# Designing a nanobody against a Bacillota oxidoreductase

A tryptophan, with its broad double ring, is the most distinctive residue of a largely helical site on our target, an NAD(P)H-dependent oxidoreductase from Bacillota.

Target sequence: MNITILYPHKRKTKSSTYGIAQMVLDRLLSGGTLHEFYLPQDMPHVCAGCYACMNGREDKCGGHEYMQKLIAAIDDSELIVFCAPTYVYHIPGQVKTLLDHFAYRWLVHRPDLSLMCKQALIITTAAGGGMKSTVRDLRDSMNYWGIGRTHVITQAVWGYDWSSLPENFMHKIEQKVEKTVSAIQKNAGNVTPCAKVKGLFYMYRLFHKKRKMNPADDEYWYEKGYVSGKPWKRGR

Starting nanobody: QLQLVESGGGLVQAGGSMRLSCAASRNLGIYAAGWHRQAPGKQRELVAKIQRGKADYADSVKGRFTISRDNTKNTVYLQMNSLKVEDTAVYYCAAIFYYDFKEYWGQGTQVTVSS

Structure prediction before any mutation:
């Protein structure tokens, strides 16, 4: 399958989220196209709250060129992978910076509902705790982007570097990876949105159809034909 | 210590087939693997590699050789068909493992193609 992956840094083989991600890619890529992004380098622009993208002028954002590459990669992909180690109980700052640029693509605004046929994977590690908060940070974004299915791998690594992990611990990680890969493969080619994403979709569709939201966003939903039918069944 | 052990080399007539195997001594999960060869008096060259489910080949062997991997057996294979005298070389297995992301090399196996 085609995959977009976002790394929180370039430390690669010293990173446990990188190591887990490579196990996933080995099992899922199968000759597909891999789009690799390294943060912050591939989204260096920090949102200053200028509101241009909320008013349909995302072309004026300082991060626009970077967003075009990310969106093209996501559009080509069936799976979007986030490598997000837990930093100070939450996602890394460079990951949050990326998520801020997607604000105008939330269901409340101008989403791309082709994402309802796509999957996401959140990979997070921590010395001991805080992974729940990291998962919530990313899962909230995936739900509001309209991603059909979101999967999670959490792993406490207790201060070990990837290359210093005990062998039996490594095998347990492989078992988690295999379970998650199986779930992703079962959905491949026929993704249906989970109940949470469907619920959000129908709620915001009602609001946009009744023109209760930002007028430009309401018009976008009409223009795209999102106010009727089921986006995850289009072209099926 | 982790070791790679090649097998399956030997003598074969031109036009024949041969399968090389490369087995890891420990089950550490093969991340990437490749076959290199060195003919007498020549530099070692990459013949085939496999990573993330994608195989790549040198132009000189494309269509004749096939690399594959079986992580359940910790083994990498090179199927060599339509062998030519110029394929005569020592063939080396190389692999990178998930355990440490380090590159390991086998000791090599001789392949000799006679006319």
């Amino acid at each position: 399958m085609n995959i977009t992956i976002l790394y929180p840094h370039k430390r690669k083989t010293k990173s446990s989220t990188y190591g887990i991600a490579q196990m996933v890619l080995d099992r899922l890529l199968s000759g597909g196209t891999l789009h690799e992004f390294y943060l912050p380098q591939d989204m260096p622009h920090v949102c200053a709250g200028c509101y241009a993208c909320m008013n349909g002028r995302e072309d004026k954002c300082g991060g626009h060129e970077y967003m075009q590459k990310l969106i093209a990669a996501i559009d080509d992909s069936e799976l979007i992978v986030f490598c997000a180690p837990t930093y100070v109980y939450h996602i890394p700052g460079q990951v949050k910076t990326l998520l801020d640029h997607f604000a105008y693509r939330w269901l409340v605004h101008r989403p791309d509902l082709s994402l309802m046929c796509k999957q996401a994977l959140i990979i997070t590690t921590a010395a001991g705790g805080g992974m729940k908060s990291t998962v919530r940070d990313l899962r909230d974004s995936m739900n509001y982007w309209g991603i059909g299915r979101t999967h999670v791998i959490t792993q406490a690594v207790w201060g070990y570097d990837w290359s210093s992990l005990p062998e039996n611990f490594m095998h347990k990680i492989e078992q988690k990876v295999e379970k998650t890969v199986s779930a992703i493969q079962k959905n491949a080619g026929n993704v249906t949105p989970c109940a949470k994403v469907k619920g959000l979709f129908y709620m915001y569709r009602l609001f946009h159809k009744k023109r209760k939201m930002n007028p430009a966003d309401d018009e976008y939903w009409y223009e795209k034909g999102y106010v009727s039918g089921k986006p995850w069944k289009r072209g099926r | 210590q982790l070791q790679l052990v090649e097998s399956g080399g030997g003598l074969v007539q031109a036009g024949g087939s041969m399968r090389l195997s490369c087995a890891a001594s420990r089950n550490l999960g093969i991340y990437a693997a490749g076959w290199h060869r060195q003919a007498p008096g020549k530099q070692r060259e990459l013949v085939a590699k496999i990573q993330r489910g994608k195989a790549d080949y040198a132009d000189s062997v494309k269509g004749r050789f096939t690399i594959s991997r079986d992580n359940t057996k910790n083994t990498v294979y090179l199927q060599m068909n339509s062998l030519k005298v110029e394929d005569t070389a020592v063939y080396y297995c190389a692999a990178i493992f998930y355990y440490d992301f380090k590159e390991y090399w086998g000791q090599g196996t001789q392949v000799t193609v006679s006319s």

Every structure and every effect on binding here comes from computation, not experiment. Residues are numbered sequentially along each chain, without an antibody scheme. All swaps are in the nanobody, whose binding loops are CDR1, CDR2 and CDR3. Each variant is made from and compared with the baseline, the best design so far. The starting design has no reliable placement on the target, so its contacts are unknown.

1. Q: Should I prioritize p.Tyr99Val with p.Phe101Leu, which replace two CDR3 rings with smaller aliphatic groups? A: No, predicted binding falls. The variant cannot be placed reliably either, so no contact explains the drop.

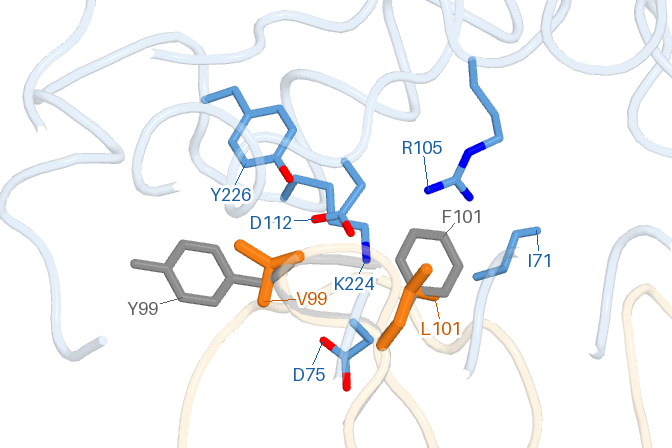
Overlay of p.Tyr99Val and p.Phe101Leu near target Ile71, Arg105 and Tyr226, with old side chains gray, new ones orange and target residues blue. Each close-up shows one of several predicted models, with close polar atoms joined by dashes; the description keeps to bonds found in a majority of the models.

2. Q: Do p.Tyr98Asp and p.Phe101Thr, which put small polar groups into CDR3, do anything to binding? A: Yes, they are predicted to weaken it. The position on the target stays uncertain, and lost aromatic surface is only a possible cause.

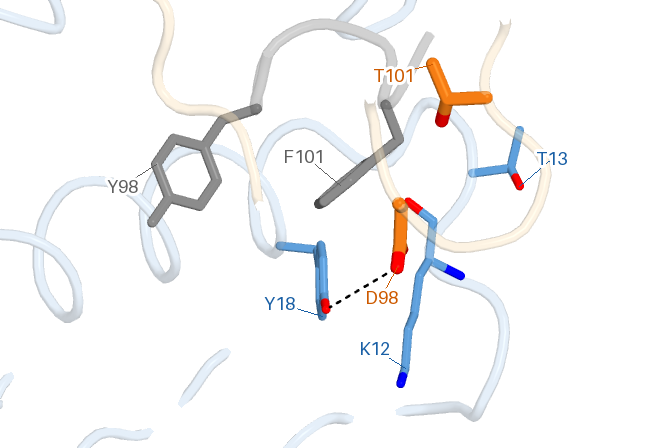
Overlay of p.Tyr98Asp and p.Phe101Thr near target Lys12, Thr13 and Tyr18.

3. Q: Is binding diminished by p.Arg52Lys, which keeps the positive charge at this CDR2 position? A: Yes, modelled binding is diminished. Neither residue yields a dependable complex that could show why.

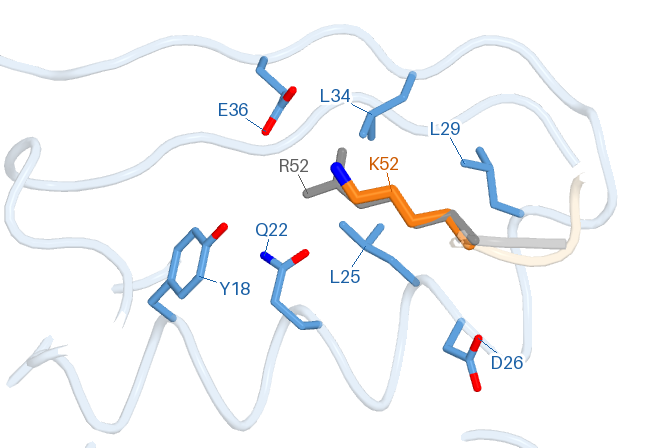
The p.Arg52Lys swap beside target Gln22, Asp26 and Glu36.

4. Q: How does p.Arg52Phe, which trades that charge for a ring, alter the interaction? A: The predicted interaction is greatly enhanced, and this variant becomes the baseline. The nanobody now has a defined position, with its Phe52 against target Leu25, Asp26 and Leu29. The two leucines probably favor a nonpolar ring over the charged tip of arginine or lysine.

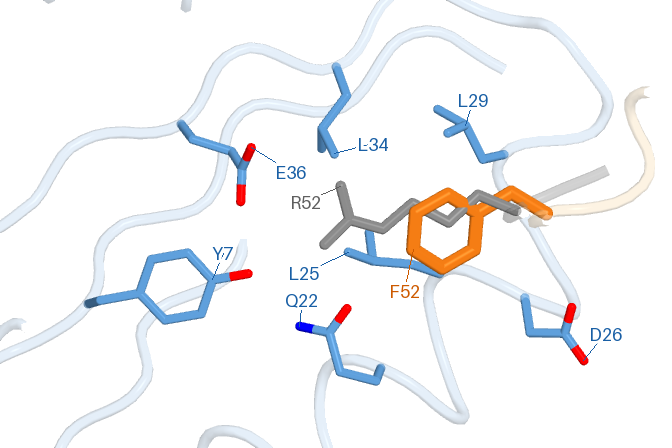
The p.Arg52Phe swap beside target Leu25, Asp26 and Leu29.

5. Q: Should I prioritize p.Gly29Tyr, at a CDR1 glycine with no lasting target contact? A: No, expected binding falls sharply. The complex loses its definition. Glycine allows backbone shapes that other residues resist, so the loop may need its flexibility or small size.

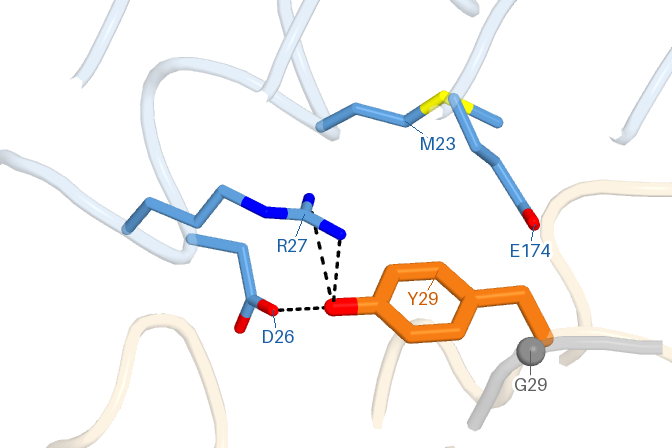
The p.Gly29Tyr swap near target Met23, Arg27 and Glu174.

6. Q: Binder Phe52 lies on the leucine patch, while Phe101 rests against target Thr13, Tyr18, Gly19, Gln22 and Trp162. Do p.Phe52Arg and p.Phe101Leu affect binding? A: Yes, they greatly weaken it in the prediction. No convincing arrangement remains. Restoring arginine undoes the earlier gain and could explain the loss alone, leaving the leucine's share unknown.

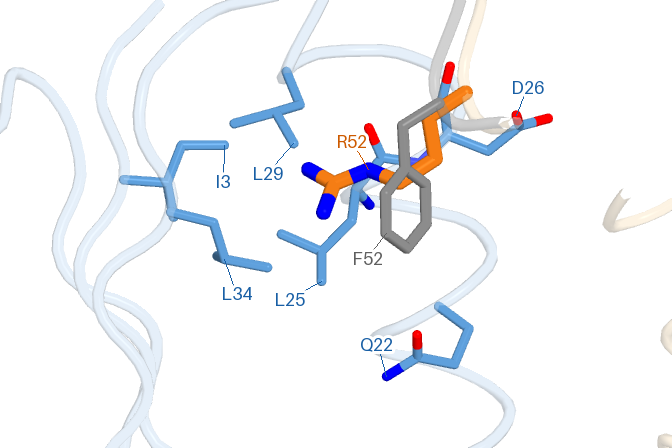
Overlay of p.Phe52Arg near target Leu25, Asp26 and Leu29.

7. Q: Is binding diminished when p.Phe52His and p.Phe101Thr replace those same two contact rings? A: Yes, computed binding is much diminished. The nanobody's placement becomes uncertain. Histidine is more polar than phenylalanine and threonine is much smaller, so either might cover its patch poorly.

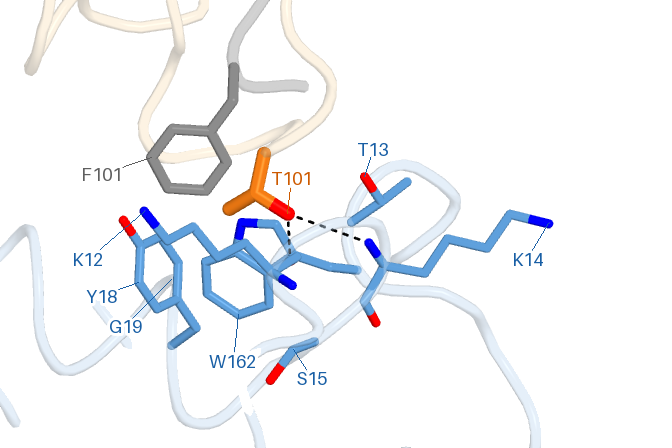
The p.Phe101Thr swap beside target Thr13, Tyr18 and Trp162.

8. Q: Binder Leu28 in CDR1 leans on target Glu167, and binder Tyr99 grazes target Trp162, Ser163, Leu165 and Met170. How do p.Leu28Ile and p.Tyr99Asp alter the interaction? A: The modelled interaction is severely diminished. There is no trustworthy complex to inspect. A negative charge may be unwelcome in that mostly nonpolar area, or isoleucine's branching near the backbone may disturb CDR1.

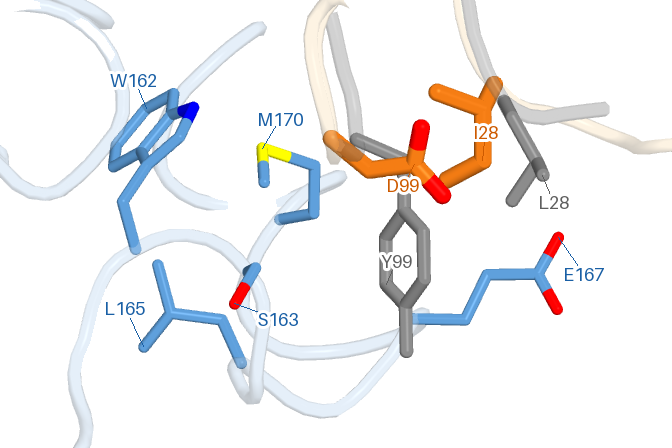
The p.Leu28Ile and p.Tyr99Asp swaps near target Trp162, Glu167 and Met170.

9. Q: Binder Tyr31 in CDR1 lies against target Gln22 and hydrogen-bonds to it. Should I prioritize p.Tyr31Thr? A: No, predicted binding falls. Threonine only brushes target Asp26 and is probably too short to reach Gln22, despite keeping a hydroxyl. A new hydrogen bond between the backbones of binder Phe52 and target Gly31 apparently does not compensate.

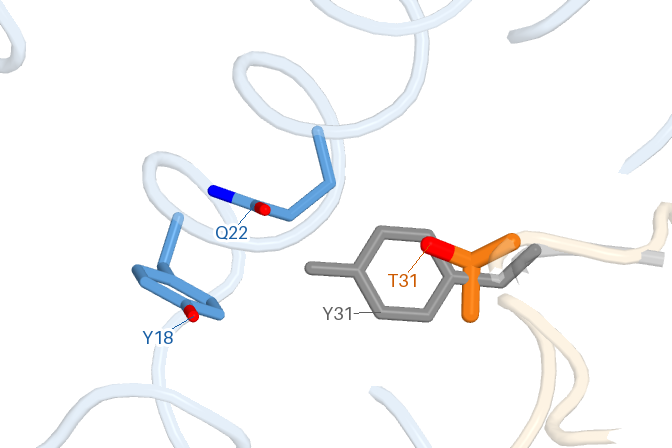
The p.Tyr31Thr swap beside target Tyr18 and Gln22.

10. Q: Binder Gly29 has no consistent partner on the target, so does p.Gly29Lys do anything at all? A: Yes, it weakens computed binding substantially. The lysine just skims target Glu174, and binder Tyr98 gains a hydrogen bond to the target's Gln22 backbone. However, binder Arg26 loses its salt bridge to target Glu167, and binder Asn27 loses its packing and backbone hydrogen bond with target His171. As with tyrosine here, adding a side chain seems to unsettle the loop.

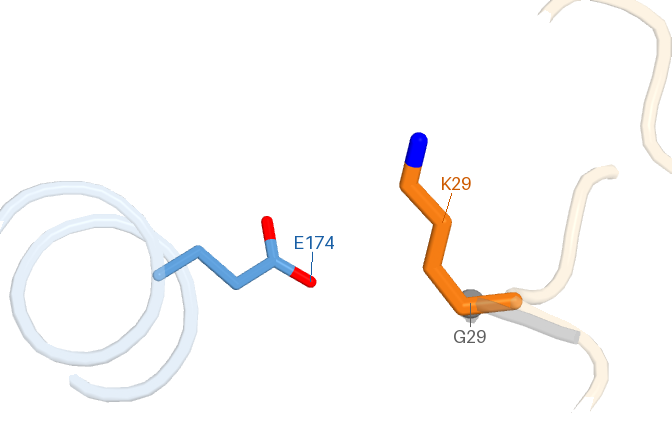
The p.Gly29Lys swap beside target Glu174.

11. Q: Is binding diminished by p.Lys102Ser, at a CDR3 residue with no persistent target contact? A: Yes, expected binding is greatly diminished. The nanobody no longer settles in a clear position. Direct contacts do not explain this, though the lysine may support the loop's shape.

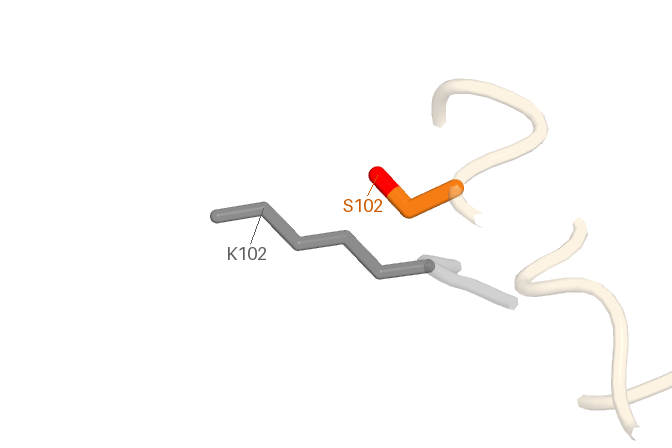
Overlay of p.Lys102Ser, with no target residue close enough to draw.

12. Q: Binder Phe52 covers target Leu25 and Leu29, and binder Tyr99 lightly meets the area around target Trp162. How do p.Phe52Arg and p.Tyr99Glu alter the interaction? A: The predicted interaction is much diminished. No reliable fit emerges. Both swaps bring charge to largely nonpolar surfaces, a plausible cost, but the glutamate's effect cannot be separated from the arginine's.

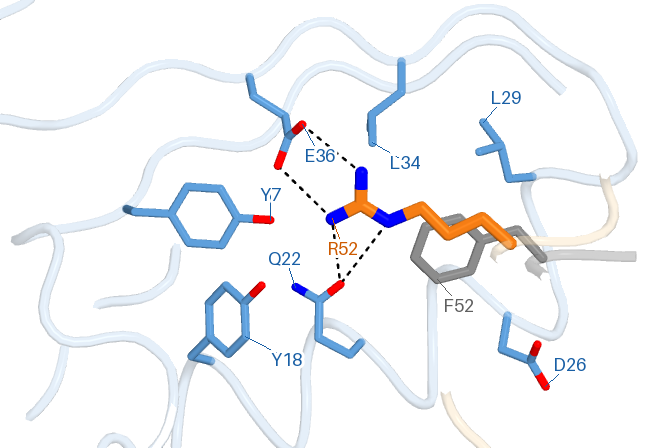
The p.Phe52Arg swap beside target Asp26, Leu29 and Glu36.

13. Q: Binder Phe52 touches target Leu25, Asp26 and Leu29. Binder Tyr98 lies against target Gln22, Met23 and Asp26, with a hydrogen bond to Asp26 and a backbone hydrogen bond to Trp162. Should I prioritize p.Phe52Tyr with p.Tyr98Ile? A: Yes, predicted binding rises greatly, and both swaps enter the baseline. Tyr52 hydrogen-bonds to target Gln22 and nestles against Gln22, Leu25, Leu29 and Leu34. Ile98 keeps its predecessor's packing partners and backbone bond, giving up the hydrogen bond to Asp26. CDR1 contacts shift too: binder Tyr31 gains packing with target Thr13 and Tyr18 and a hydrogen bond to Tyr18, while binder Asn27 and Leu28 release target His171 and Glu167. Tyrosine at 52 plausibly suits a nonpolar patch with a polar rim, but neither swap is tested alone.

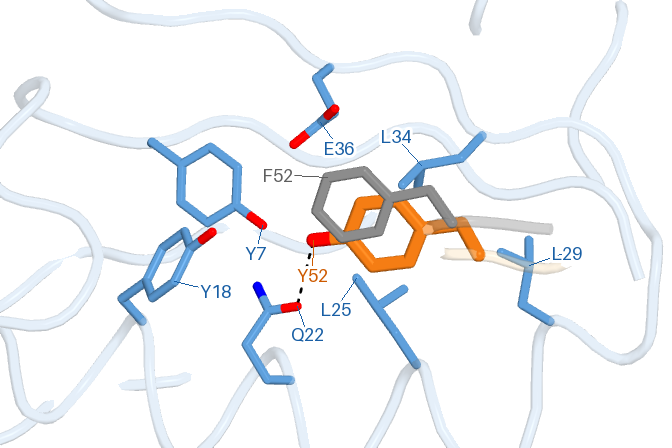
Overlay of p.Phe52Tyr near target Gln22, Leu25, Leu29 and Leu34.

14. Q: Binder Tyr31 now contacts target Thr13, Tyr18 and Gln22, while binder Tyr99 rests on target Met170 and makes a backbone hydrogen bond to Trp162. Do p.Tyr31Ala and p.Tyr99Phe affect binding? A: Yes, they weaken modelled binding sharply. The arrangement becomes doubtful. Alanine lacks both the ring and the hydroxyl that can engage Tyr18, a likely cost given the threonine result, although removing Tyr99's hydroxyl may also matter.

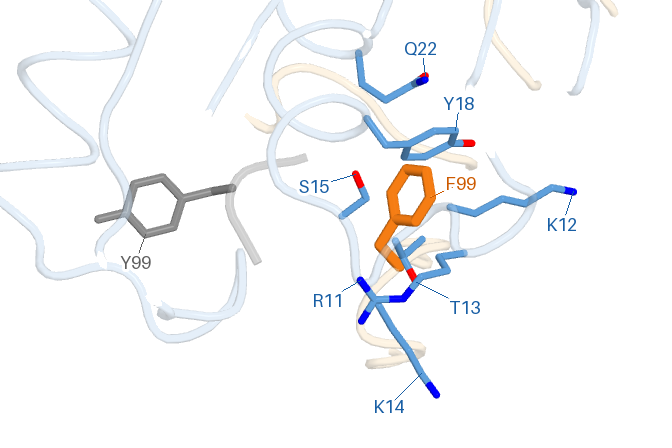
Overlay of p.Tyr99Phe near target Thr13, Tyr18 and Gln22.

15. Q: Binder Ile30 in CDR1 grazes target Asp26, and binder Ile98 sits against target Gln22, Met23 and Asp26. Is binding diminished by p.Ile30Met with p.Ile98Leu? A: Yes, it is predicted to be greatly diminished. The new contacts cannot be assigned. Both swaps preserve nonpolar character, which suggests that side-chain shape matters at one or both positions.

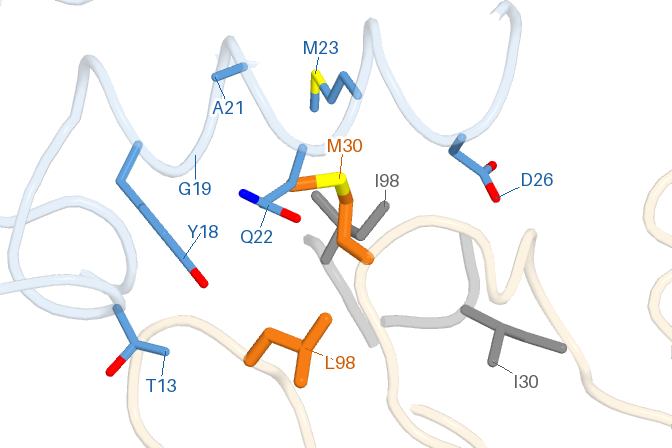
Overlay of p.Ile30Met and p.Ile98Leu near target Gln22, Met23 and Asp26.

16. Q: How does p.Ile98Arg, on that same stretch of target helix, alter the interaction? A: The computed interaction is severely diminished. Although arginine could in principle pair with target Asp26, no dependable complex forms. Its long, charged side chain probably fits poorly where isoleucine meets target Met23.

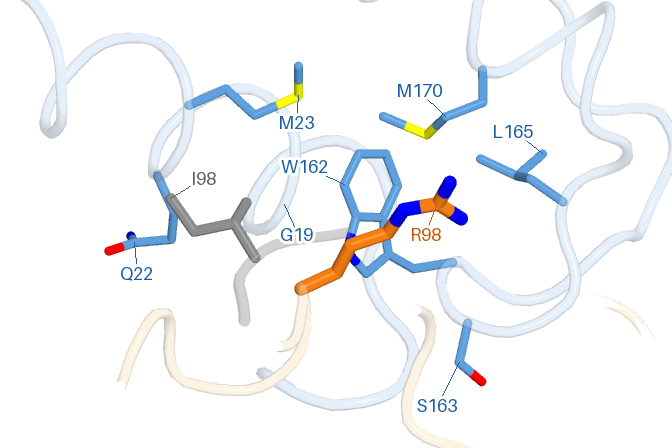
The p.Ile98Arg swap beside target Gln22, Met23 and Trp162.

17. Q: Binder Tyr99 engages target Trp162 and Met170, and binder Phe101 covers the patch around target Tyr18 and Trp162. Should I prioritize p.Tyr99Trp with p.Phe101Leu? A: No, expected binding falls steeply. The nanobody cannot be located with confidence. Tryptophan may be too bulky, or leucine may be a poor substitute for a flat ring.

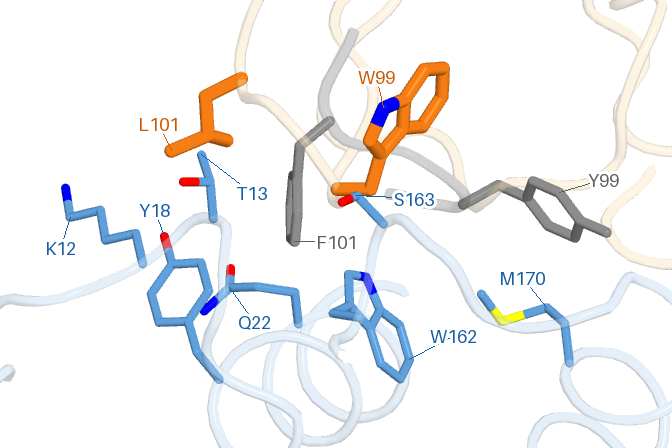
The p.Tyr99Trp and p.Phe101Leu swaps near target Tyr18, Trp162 and Met170.

The best design overall is variant 13, which differs from the start by p.Arg52Tyr and p.Tyr98Ile. Its predicted binding is far better than the starting design's, and its interface is modelled with moderate confidence.

Final nanobody: QLQLVESGGGLVQAGGSMRLSCAASRNLGIYAAGWHRQAPGKQRELVAKIQYGKADYADSVKGRFTISRDNTKNTVYLQMNSLKVEDTAVYYCAAIFIYDFKEYWGQGTQVTVSS

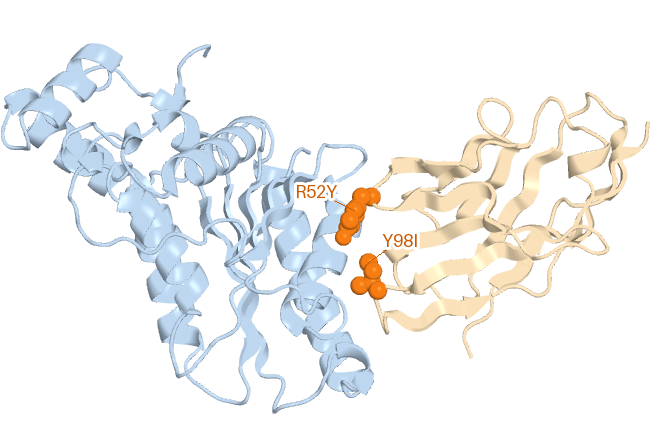
The whole final complex, with the target pale blue, the nanobody pale orange and its changed side chains, Tyr52 and Ile98, as orange spheres.

The predictions favor a binder that surrounds target Gln22 with aromatic and nonpolar side chains. The clearest preference is for phenylalanine or tyrosine at binder position 52, against target Leu25 and Leu29, with the best pairing being Tyr52 and a compact, branched Ile98 beside target Met23. Binder Tyr31 supplies a ring and a hydrogen bond to target Tyr18, and framework Arg69 forms a salt bridge with target Asp26. Binder Tyr99 and Phe101 engage the area around target Trp162 and appear worth keeping, though each is only ever changed alongside another residue.

The predictions disfavor positive charge at binder positions 52 and 98, and a short side chain at 31. Variants with an acid at 98 or 99 also fare poorly, always with a second swap present. Finally, the models favor keeping binder Gly29 and Lys102, since a residue can matter to the interface without steadily touching the target.